# Substitutions in a minibinder directed at a Dysgonomonadaceae DUF86 protein

The target was a DUF86 domain-containing protein from Dysgonomonadaceae.

Target sequence: MYERILTIETLEQIETTVENLLKSTVHIEETDELTKSADGMLRLNGICMSFIIIGEEIKRIDRYTKKQFLPNYPSIPWNDIMGMRDRIAHGYFEIDIDVIFDTLKNDIPPLLAVIKQMKKDITISE

Starting binder sequence: MLREAYRRLRERYPDADDIARFFLLQYELLLRFIEEQGPVDPEVIRLMADAARVYFEGIDDEILELALAFLRAAAEASEERRRQ

Predicted structure:
């Protein structure tokens, strides 16, 4: 019961974070847009901050659910997303911007769809 | 104003948390950009504020308030630069 409430709240936080991230980056179509101007680099920094907190929130779900919830949604590379937090926090100046862009374009949109399904599944479940 | 808000945040910042150190680095880079380059897209500042709220809420409310005060000052400084 308490664990379920925390999981729902965490899913809502992830959903909000991912929606805001996608909305703020919808016009970014190439990595050059992040690297060719000082404006682009600042946006890259915001994207990296979002990736860190998404990874932390996913770790909270694993903790609250004793690692039994995320495996029901195998289409998402949960360990890669959680591992991105470590790569950014420890190696920011060495991080491959192509990896950041790939994550943003290929991993984040499917994550949003799965988060919405997870909220539906846990809310309907009794 | 902006530099003063940054100094207050940096003085209270815990050194042991690698995520918090990463956020402080991003705030320093934002400060330097506004001082040296000019206005910044308000969406960048909003994205940083959203991240701070998610990360620091319930962990360290003082750091959260200082980070939000810094980001508010950055938005004001950026707008001032845009008018010039």
């Amino acid at each position: 019961m308490y664990e379920r409430i925390l999981t729902i709240e965490t899913l809502e936080q992830i959903e909000t974070t991912v929606e805001n991230l996608l909305k703020s980056t919808v016009h970014i179509e190439e990595t050059d847009e992040l690297t060719k101007s000082a404006d682009g680099m600042l946006r890259l920094n915001g994207i990296c901050m979002s990736f860190i907190i998404i990874g932390e929130e996913i770790k909270r779900i694993d903790r609250y659910t004793k690692k039994q919830f995320l495996p029901n949604y195998p289409s998402i590379p949960w360990n890669d997303i959680m591992g991105m937090r470590d790569r950014i926090a420890h190696g920011y100046f060495e991080i491959d911007i192509d990896v950041i862009f790939d994550t943003l374009k290929n991993d984040i949109p499917p994550l949003l769809a799965v988060i919405k399904q997870m909220k539906k599944d846990i809310t309907i479940s009794e | 104003m902006l530099r003063e808000a940054y100094r207050r945040l940096r003085e209270r910042y815990p050194d042991a948390d690698d995520i918090a150190r990463f956020f402080l680095l991003q705030y320093e880079l934002l400060l330097r950009f506004i001082e040296e380059q000019g206005p910044v897209d308000p969406e960048v500042i909003r994205l940083m504020a959203d991240a701070a709220r998610v990360y620091f809420e319930g962990i360290d409310d003082e750091i959260l308030e200082l980070a939000l005060a810094f980001l508010r000052a950055a938005a004001e400084a950026s707008e001032e630069r845009r008018r010039q």

All structures and outcomes described here were computed rather than measured, and real binding may differ.

## Glutamine 26 to tyrosine

Model output for glutamine 26 to tyrosine, in the binder's second helix, indicated impaired binding. Neither this candidate nor the starting design could be placed reliably on the target, so no contact explained the decline. The starting design was retained.

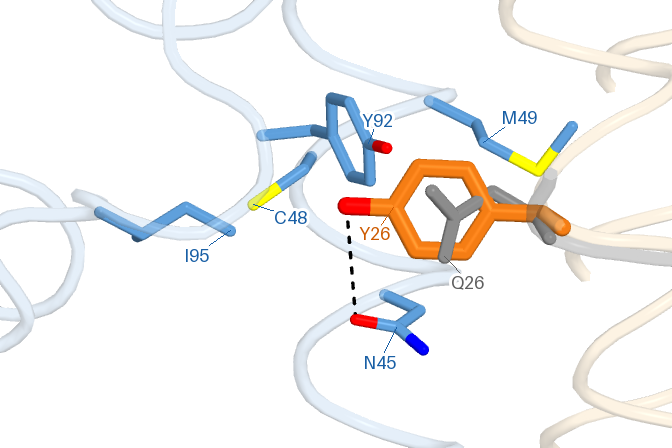
Glutamine 26 to tyrosine, with the old side chain in gray, the new in orange, and target Asn45, Cys48, Met49, Tyr92 and Ile95 in blue. Dashes in these pictures mark polar contacts in a single prediction; the text follows the consensus of the predictions, so the two can differ.

## Glutamine 26 to leucine and proline 39 to phenylalanine

This candidate combined glutamine 26 to leucine with proline 39 to phenylalanine, and predicted binding was diminished. The pair added hydrophobic side chains to the binder's second helix and the following loop, but its position on the target remained uncertain. Both were discarded.

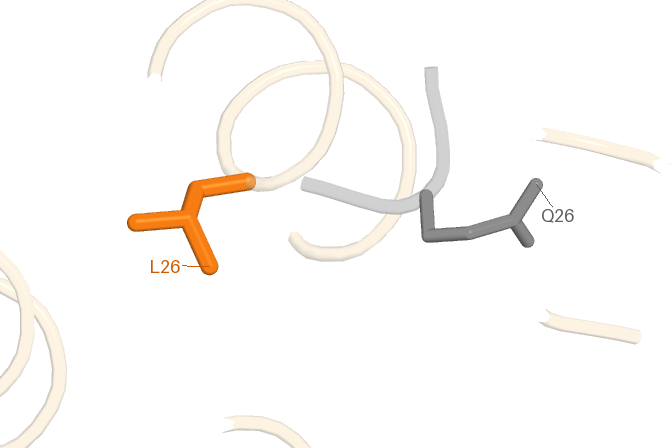
Glutamine 26 to leucine, with the old binder superimposed on the new pose and no target residue near enough to draw.

## Glutamine 26 to leucine, glutamine 37 to aspartate and leucine 47 to glutamate

With glutamine 26 to leucine, glutamine 37 to aspartate and leucine 47 to glutamate in place, the binder was expected to bind more loosely. Negative charge had been added to its second and third helices, but without a dependable pose the cause was unclear. The starting design remained the best design so far.

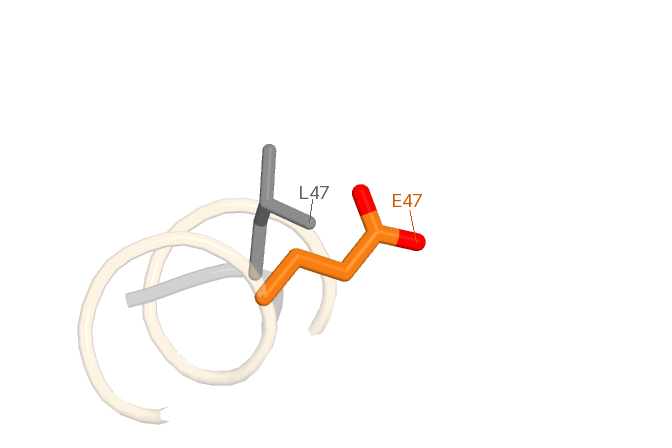
Leucine 47 to glutamate, with the old binder overlaid on the new pose and no target residue within drawing range.

## Phenylalanine 22 to tyrosine, aspartate 50 to asparagine and isoleucine 59 to glutamine

For phenylalanine 22 to tyrosine, aspartate 50 to asparagine and isoleucine 59 to glutamine, the computed result was a large gain over the best design so far. A defined interface emerged. Tyr22, in the binder's second helix, lay against target Met49, Ile52, Ile88 and Tyr92, a largely hydrophobic patch suited to an aromatic ring. Binder Asn50, in the third helix, met target Asn20, while the loop residue Gln59 made no lasting contact. The credit could not be divided among the substitutions, and all three were carried forward.

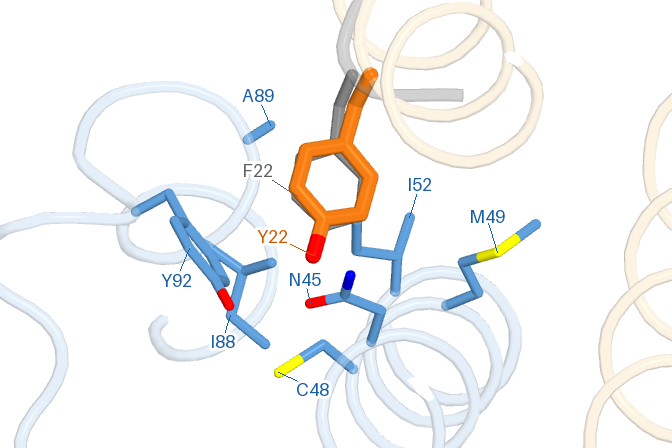
Phenylalanine 22 to tyrosine, with target Met49, Ile52, Ile88 and Tyr92 among the residues shown.

## Valine 44 to tryptophan

The valine 44 to tryptophan candidate was predicted to lose much affinity. In the binder's third helix, Val44 had rested against target Leu42 and Arg43. Tryptophan kept Arg43 but left Leu42 for Ser24, Thr25 and Ile28, and binder Asp41 lost its salt bridge to target Arg43. The large ring probably did not fit the valine's space, and valine was kept.

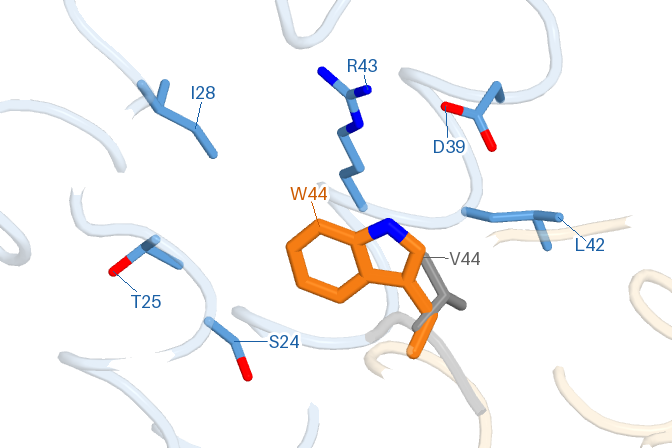
Valine 44 to tryptophan, shown with target Ser24, Thr25, Ile28, Leu42 and Arg43.

## Leucine 29 to glycine

For leucine 29 to glycine, the model indicated impaired binding. Binder Leu29 had only grazed target Leu42 and Asn45, and glycine still brushed Leu42. So small a change in contact explained little, although glycine's flexibility may have destabilized the second helix. Leucine stayed.

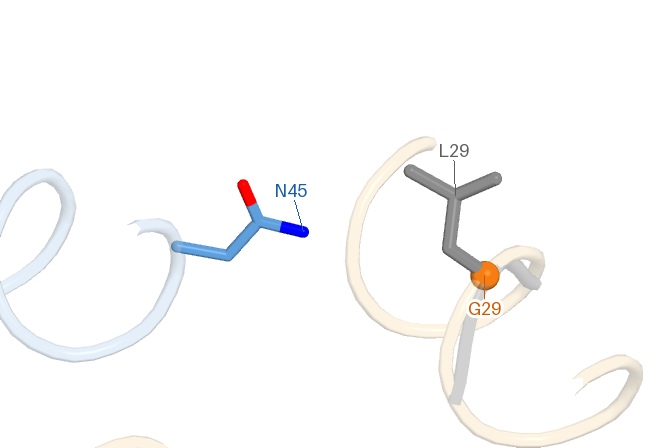
Leucine 29 to glycine, shown with target Asn45.

## Aspartate 18 to tyrosine and alanine 51 to leucine

Aspartate 18 to tyrosine was examined with alanine 51 to leucine, and predicted binding was greatly diminished. Asp18, in the binder's second helix, had formed a salt bridge with target Arg85 and a hydrogen bond with His90, while binder Ala51 had sat against target Met49. The candidate no longer had a reliable pose. Loss of the charge pair or crowding by leucine could have been responsible, and neither substitution was kept.

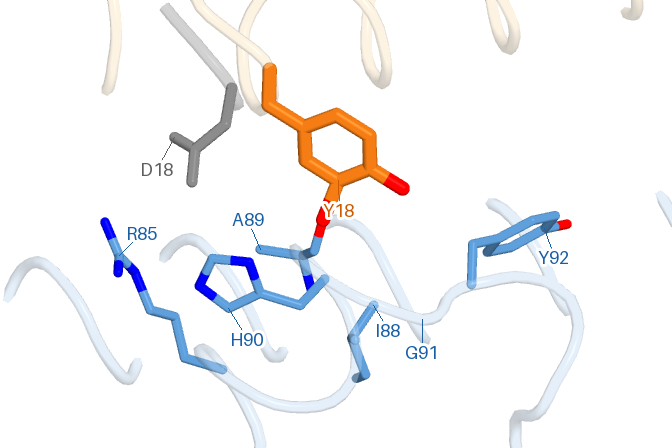
Aspartate 18 to tyrosine, with the target residues drawn including Arg85, Ile88 and His90.

## Methionine 48 to tyrosine

Once methionine 48 to tyrosine was introduced, the binder was expected to bind more tightly. Met48, in its third helix, had contacted only target Met49. Tyrosine retained that contact, extended over Leu42, Asn45 and Gly46, and hydrogen-bonded to the backbone of Leu42. The target's Gly46, lacking a side chain, plausibly left room for a flat ring with an anchoring hydroxyl. This candidate became the best design so far.

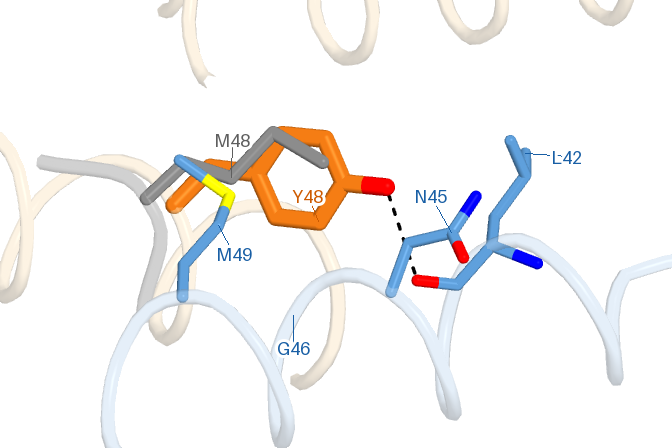
Methionine 48 to tyrosine, shown with target Leu42, Asn45, Gly46 and Met49.

## Isoleucine 19 to valine and valine 54 to alanine

The computed result for isoleucine 19 to valine with valine 54 to alanine was a gain in binding. In the binder's second helix, Val19 preserved the contacts with target Ile52 and Glu56 but no longer reached Arg85. In the third, Ala54 met target Ile53 as valine had. Smaller side chains may have let the helices settle more comfortably, though the contacts gave no clear explanation. Both were carried forward.

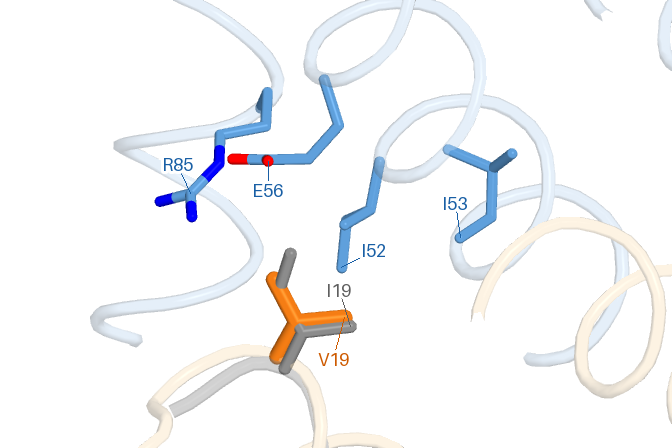
Isoleucine 19 to valine, shown with target Ile52, Ile53, Glu56 and Arg85.

## Tyrosine 27 to phenylalanine and asparagine 50 to glutamate

The candidate bearing tyrosine 27 to phenylalanine and asparagine 50 to glutamate was predicted to keep about the same affinity. Binder position 27 still contacted target Met49, and position 50 still met Asn20. The tyrosine hydroxyl thus appeared dispensable and the added charge tolerable, at least in combination. The best design so far was unchanged.

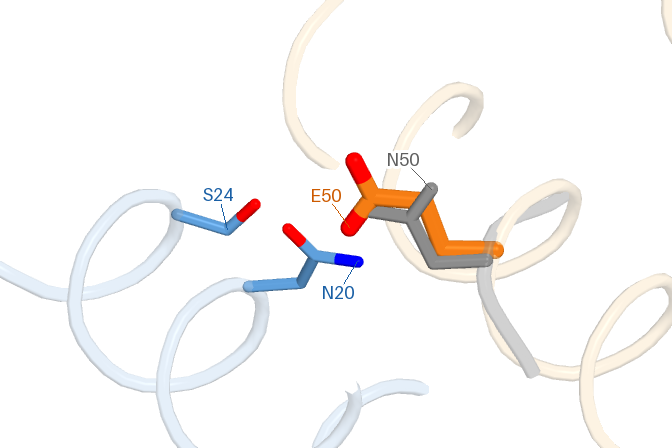
Asparagine 50 to glutamate, shown with target Asn20 and Ser24.

## Tyrosine 27 to glutamine, leucine 29 to tyrosine and phenylalanine 33 to methionine

Model output for tyrosine 27 to glutamine, leucine 29 to tyrosine and phenylalanine 33 to methionine indicated severely impaired binding. Along the binder's second helix, Gln27 lost hold of target Met49, and Met33 kept Leu42 but gave up Ala38 and Asp39. Binder Tyr29 gained firmer contact with target Leu42, whereas binder Tyr48 stopped packing against it. Removing the original aromatic rings probably cost more than the new one supplied, and the set was discarded.

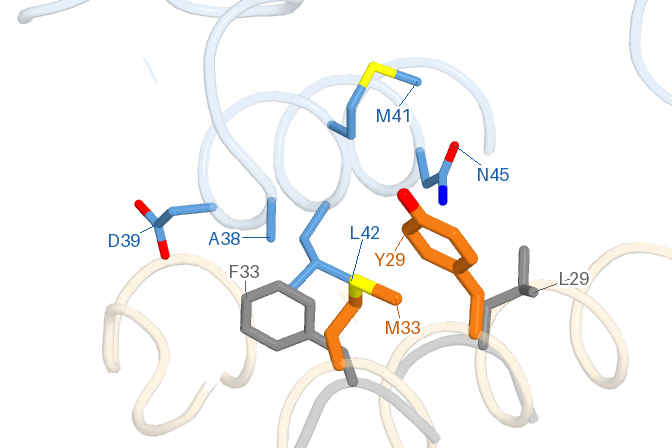
Phenylalanine 33 to methionine and leucine 29 to tyrosine, with target Ala38, Asp39, Met41, Leu42 and Asn45.

## Tyrosine 48 to serine

When tyrosine 48 to serine was examined, predicted binding was sharply diminished. Binder Ser48 only skimmed target Met49, losing the packing against Leu42 and Gly46 and the backbone hydrogen bond. Binder Asp18 also parted from target His90. A hydroxyl apparently could not serve here without the ring's reach and surface, so tyrosine was retained.

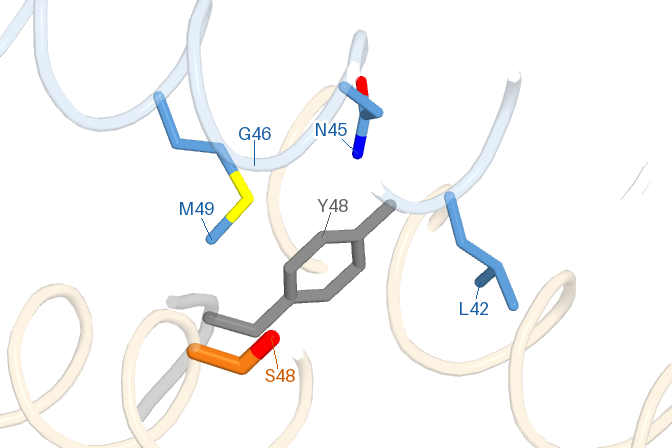
Tyrosine 48 to serine, shown with target Leu42, Asn45, Gly46 and Met49.

## Aspartate 18 to lysine and valine 44 to glutamine

With aspartate 18 to lysine and valine 44 to glutamine, the binder was expected to bind far more loosely. Its Lys18 still engaged target His90, but the salt bridge with Arg85 disappeared. Binder Gln44 kept valine's contacts and added hydrogen bonds to target Asp39 and the Arg43 backbone. A positive charge near target Arg85 was a plausible cause, though not an isolated one, and both substitutions were dropped.

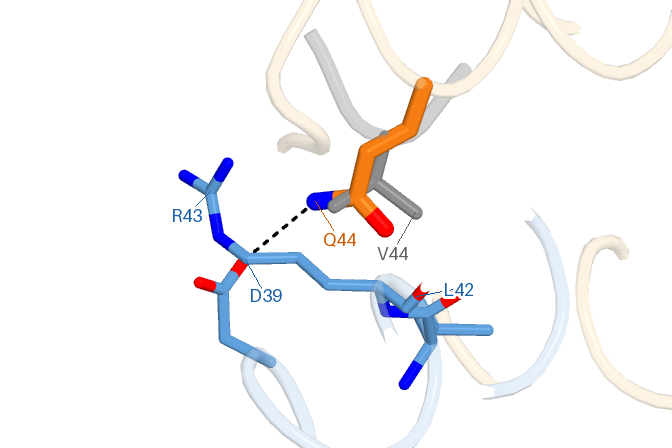
Valine 44 to glutamine, shown with target Asp39, Leu42 and Arg43.

## Aspartate 18 to serine, valine 44 to leucine and alanine 54 to threonine

For aspartate 18 to serine, valine 44 to leucine and alanine 54 to threonine, the computed result was a large loss. The binder could no longer be positioned with confidence. Serine removed the charge that had paired with target Arg85, while the other substitutions added bulk facing target Leu42, Arg43 and Ile53. Any of these might have contributed, and none was kept.

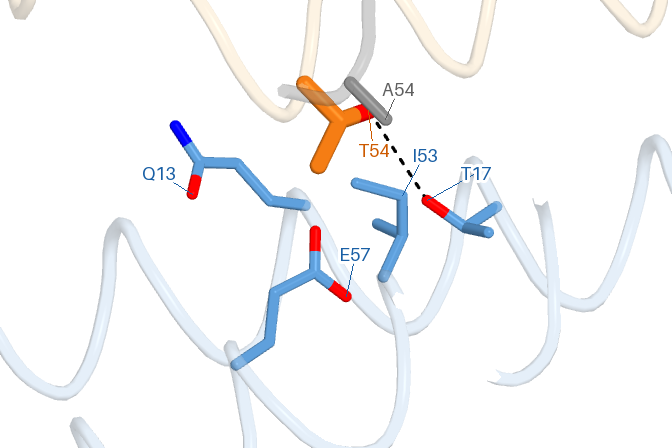
Alanine 54 to threonine, shown with target Gln13, Thr17, Ile53 and Glu57.

## Tyrosine 22 to arginine

The tyrosine 22 to arginine candidate was predicted to lose affinity. Binder Arg22 kept target Met49 and hydrogen-bonded to the Ile88 backbone, but no longer packed against Ile52 or Ile88. The salt bridge from binder Asp18 to target Arg85 also broke. A flexible, charged side chain seemed a poor match for this hydrophobic patch, and tyrosine stayed.

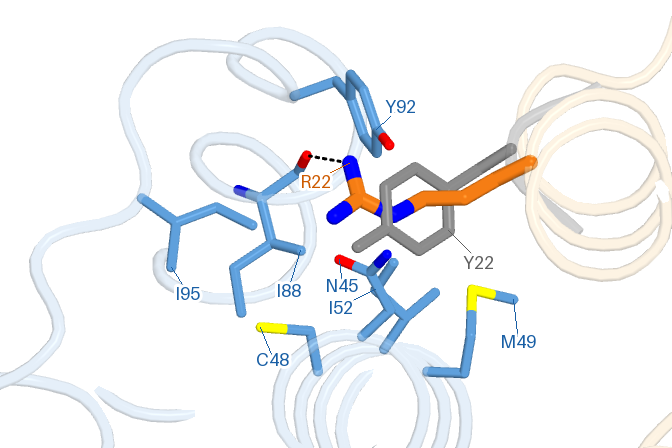
Tyrosine 22 to arginine, with target Met49, Ile52 and Ile88 among the residues shown.

## Valine 19 to alanine

For valine 19 to alanine, the model indicated essentially unaltered binding. Binder Ala19 lost target Glu56 and made only glancing contact with Ile52 and Arg85. New contacts nearby, including binder Phe23 against target Ile52, may have compensated. With no clear advantage to alanine, valine was retained.

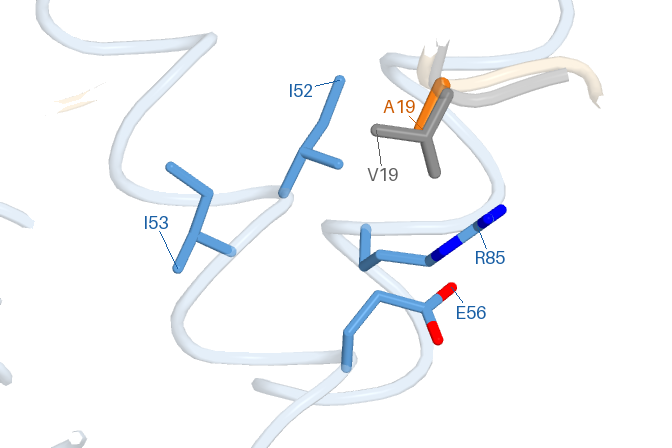
Valine 19 to alanine, shown with target Ile52, Ile53, Glu56 and Arg85.

## Leucine 47 to glutamate

Leucine 47 to glutamate was examined alone, and predicted binding was diminished. In the binder's third helix, Leu47 had covered target Leu21, Ser24 and Gly46. Glutamate kept Gly46 but lost Leu21, and its new hydrogen bond to Ser24 merely replaced the one from binder Glu43. Hydrophobic contact appeared to have been surrendered for no net polar gain, so leucine stayed.

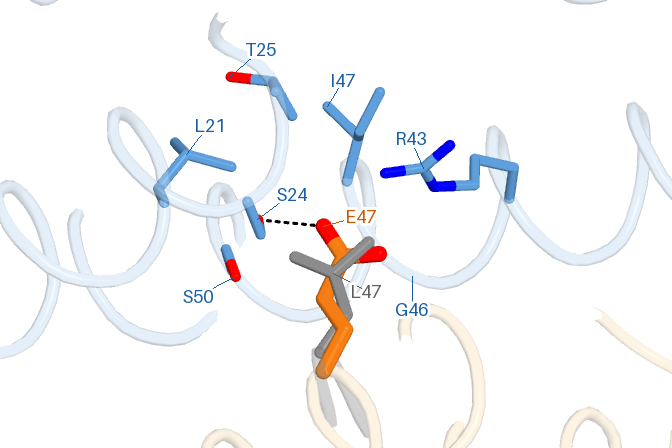
Leucine 47 to glutamate, with the target residues drawn including Leu21, Ser24 and Gly46.

## Tyrosine 22 to glutamine

Once tyrosine 22 to glutamine was introduced, the binder was expected to bind more loosely. Its Gln22 left target Met49, Ile52 and Ile88 and touched Phe93 instead. Since this neutral side chain also fared poorly, the setback with arginine probably reflected the missing ring rather than charge alone. The substitution was discarded.

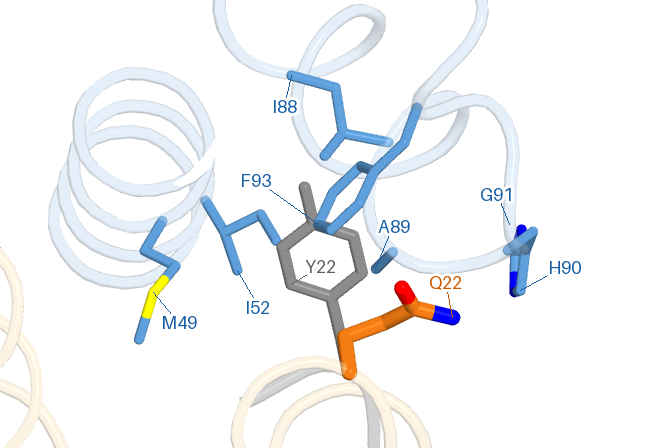
Tyrosine 22 to glutamine, with target Met49, Ile52, Ile88 and Phe93 among the residues shown.

## Valine 19 to isoleucine, tyrosine 48 to methionine and asparagine 50 to glutamate

The computed result for valine 19 to isoleucine, tyrosine 48 to methionine and asparagine 50 to glutamate was a large loss relative to the best design so far. Binder Ile19 regained target Arg85, and binder Glu50 added a hydrogen bond to target Asn20. Binder Met48, however, touched only target Met49, forfeiting Leu42 and Gly46. The earlier single substitutions at position 48 suggested that this accounted for at least part of the loss. None of the three was kept.

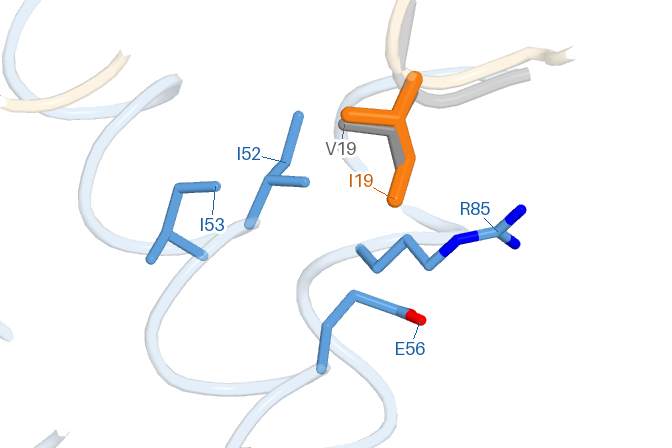
Valine 19 to isoleucine, shown with target Ile52, Ile53, Glu56 and Arg85.

## The final design

The best design overall was the candidate that introduced isoleucine 19 to valine and valine 54 to alanine. It also carried phenylalanine 22 to tyrosine, methionine 48 to tyrosine, aspartate 50 to asparagine and isoleucine 59 to glutamine. Its interface was modelled with confidence, and its predicted binding far exceeded that of the starting design.

Final binder sequence: MLREAYRRLRERYPDADDVARYFLLQYELLLRFIEEQGPVDPEVIRLYANAARAYFEGQDDEILELALAFLRAAAEASEERRRQ

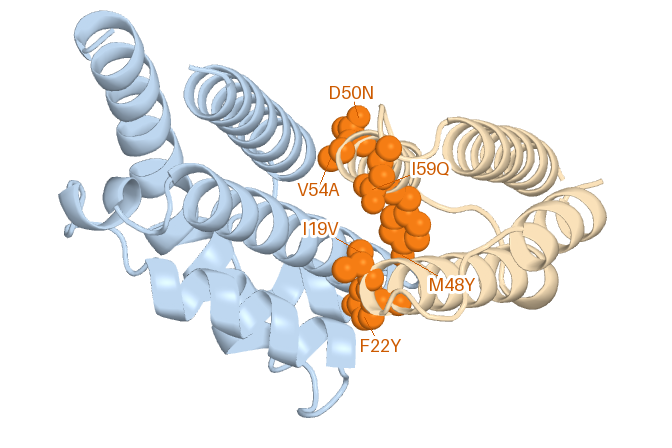
The final complex, with the target in pale blue, the binder in pale orange and the side chains that differ from the start as orange spheres.

## What the predictions favored against this target

The predictions favored two binder helices laid over the hydrophobic surface around target Leu42, Met49, Ile52 and Ile53. The clearest preferences were for binder Tyr48, covering target Leu42, Gly46 and Met49 while bonding to the backbone, and Tyr22, against target Met49, Ile52 and Ile88. Binder position 47 favored leucine beside target Leu21, and position 44 favored compact valine over tryptophan. Rings at binder positions 27 and 33 and small residues at 19 and 54 also appeared suitable, although that evidence came mostly from combined substitutions. Position 50 seemed to accept either asparagine or glutamate.

Salt bridges from binder Asp18 to target Arg85 and from binder Asp41 to target Arg43 flanked this surface. Every candidate lacking Asp18 fared much worse, though each carried other substitutions. The predictions argued against disturbing these charge pairs, placing glycine at binder position 29, or trading hydrophobic packing for polar side chains, even ones that formed new hydrogen bonds.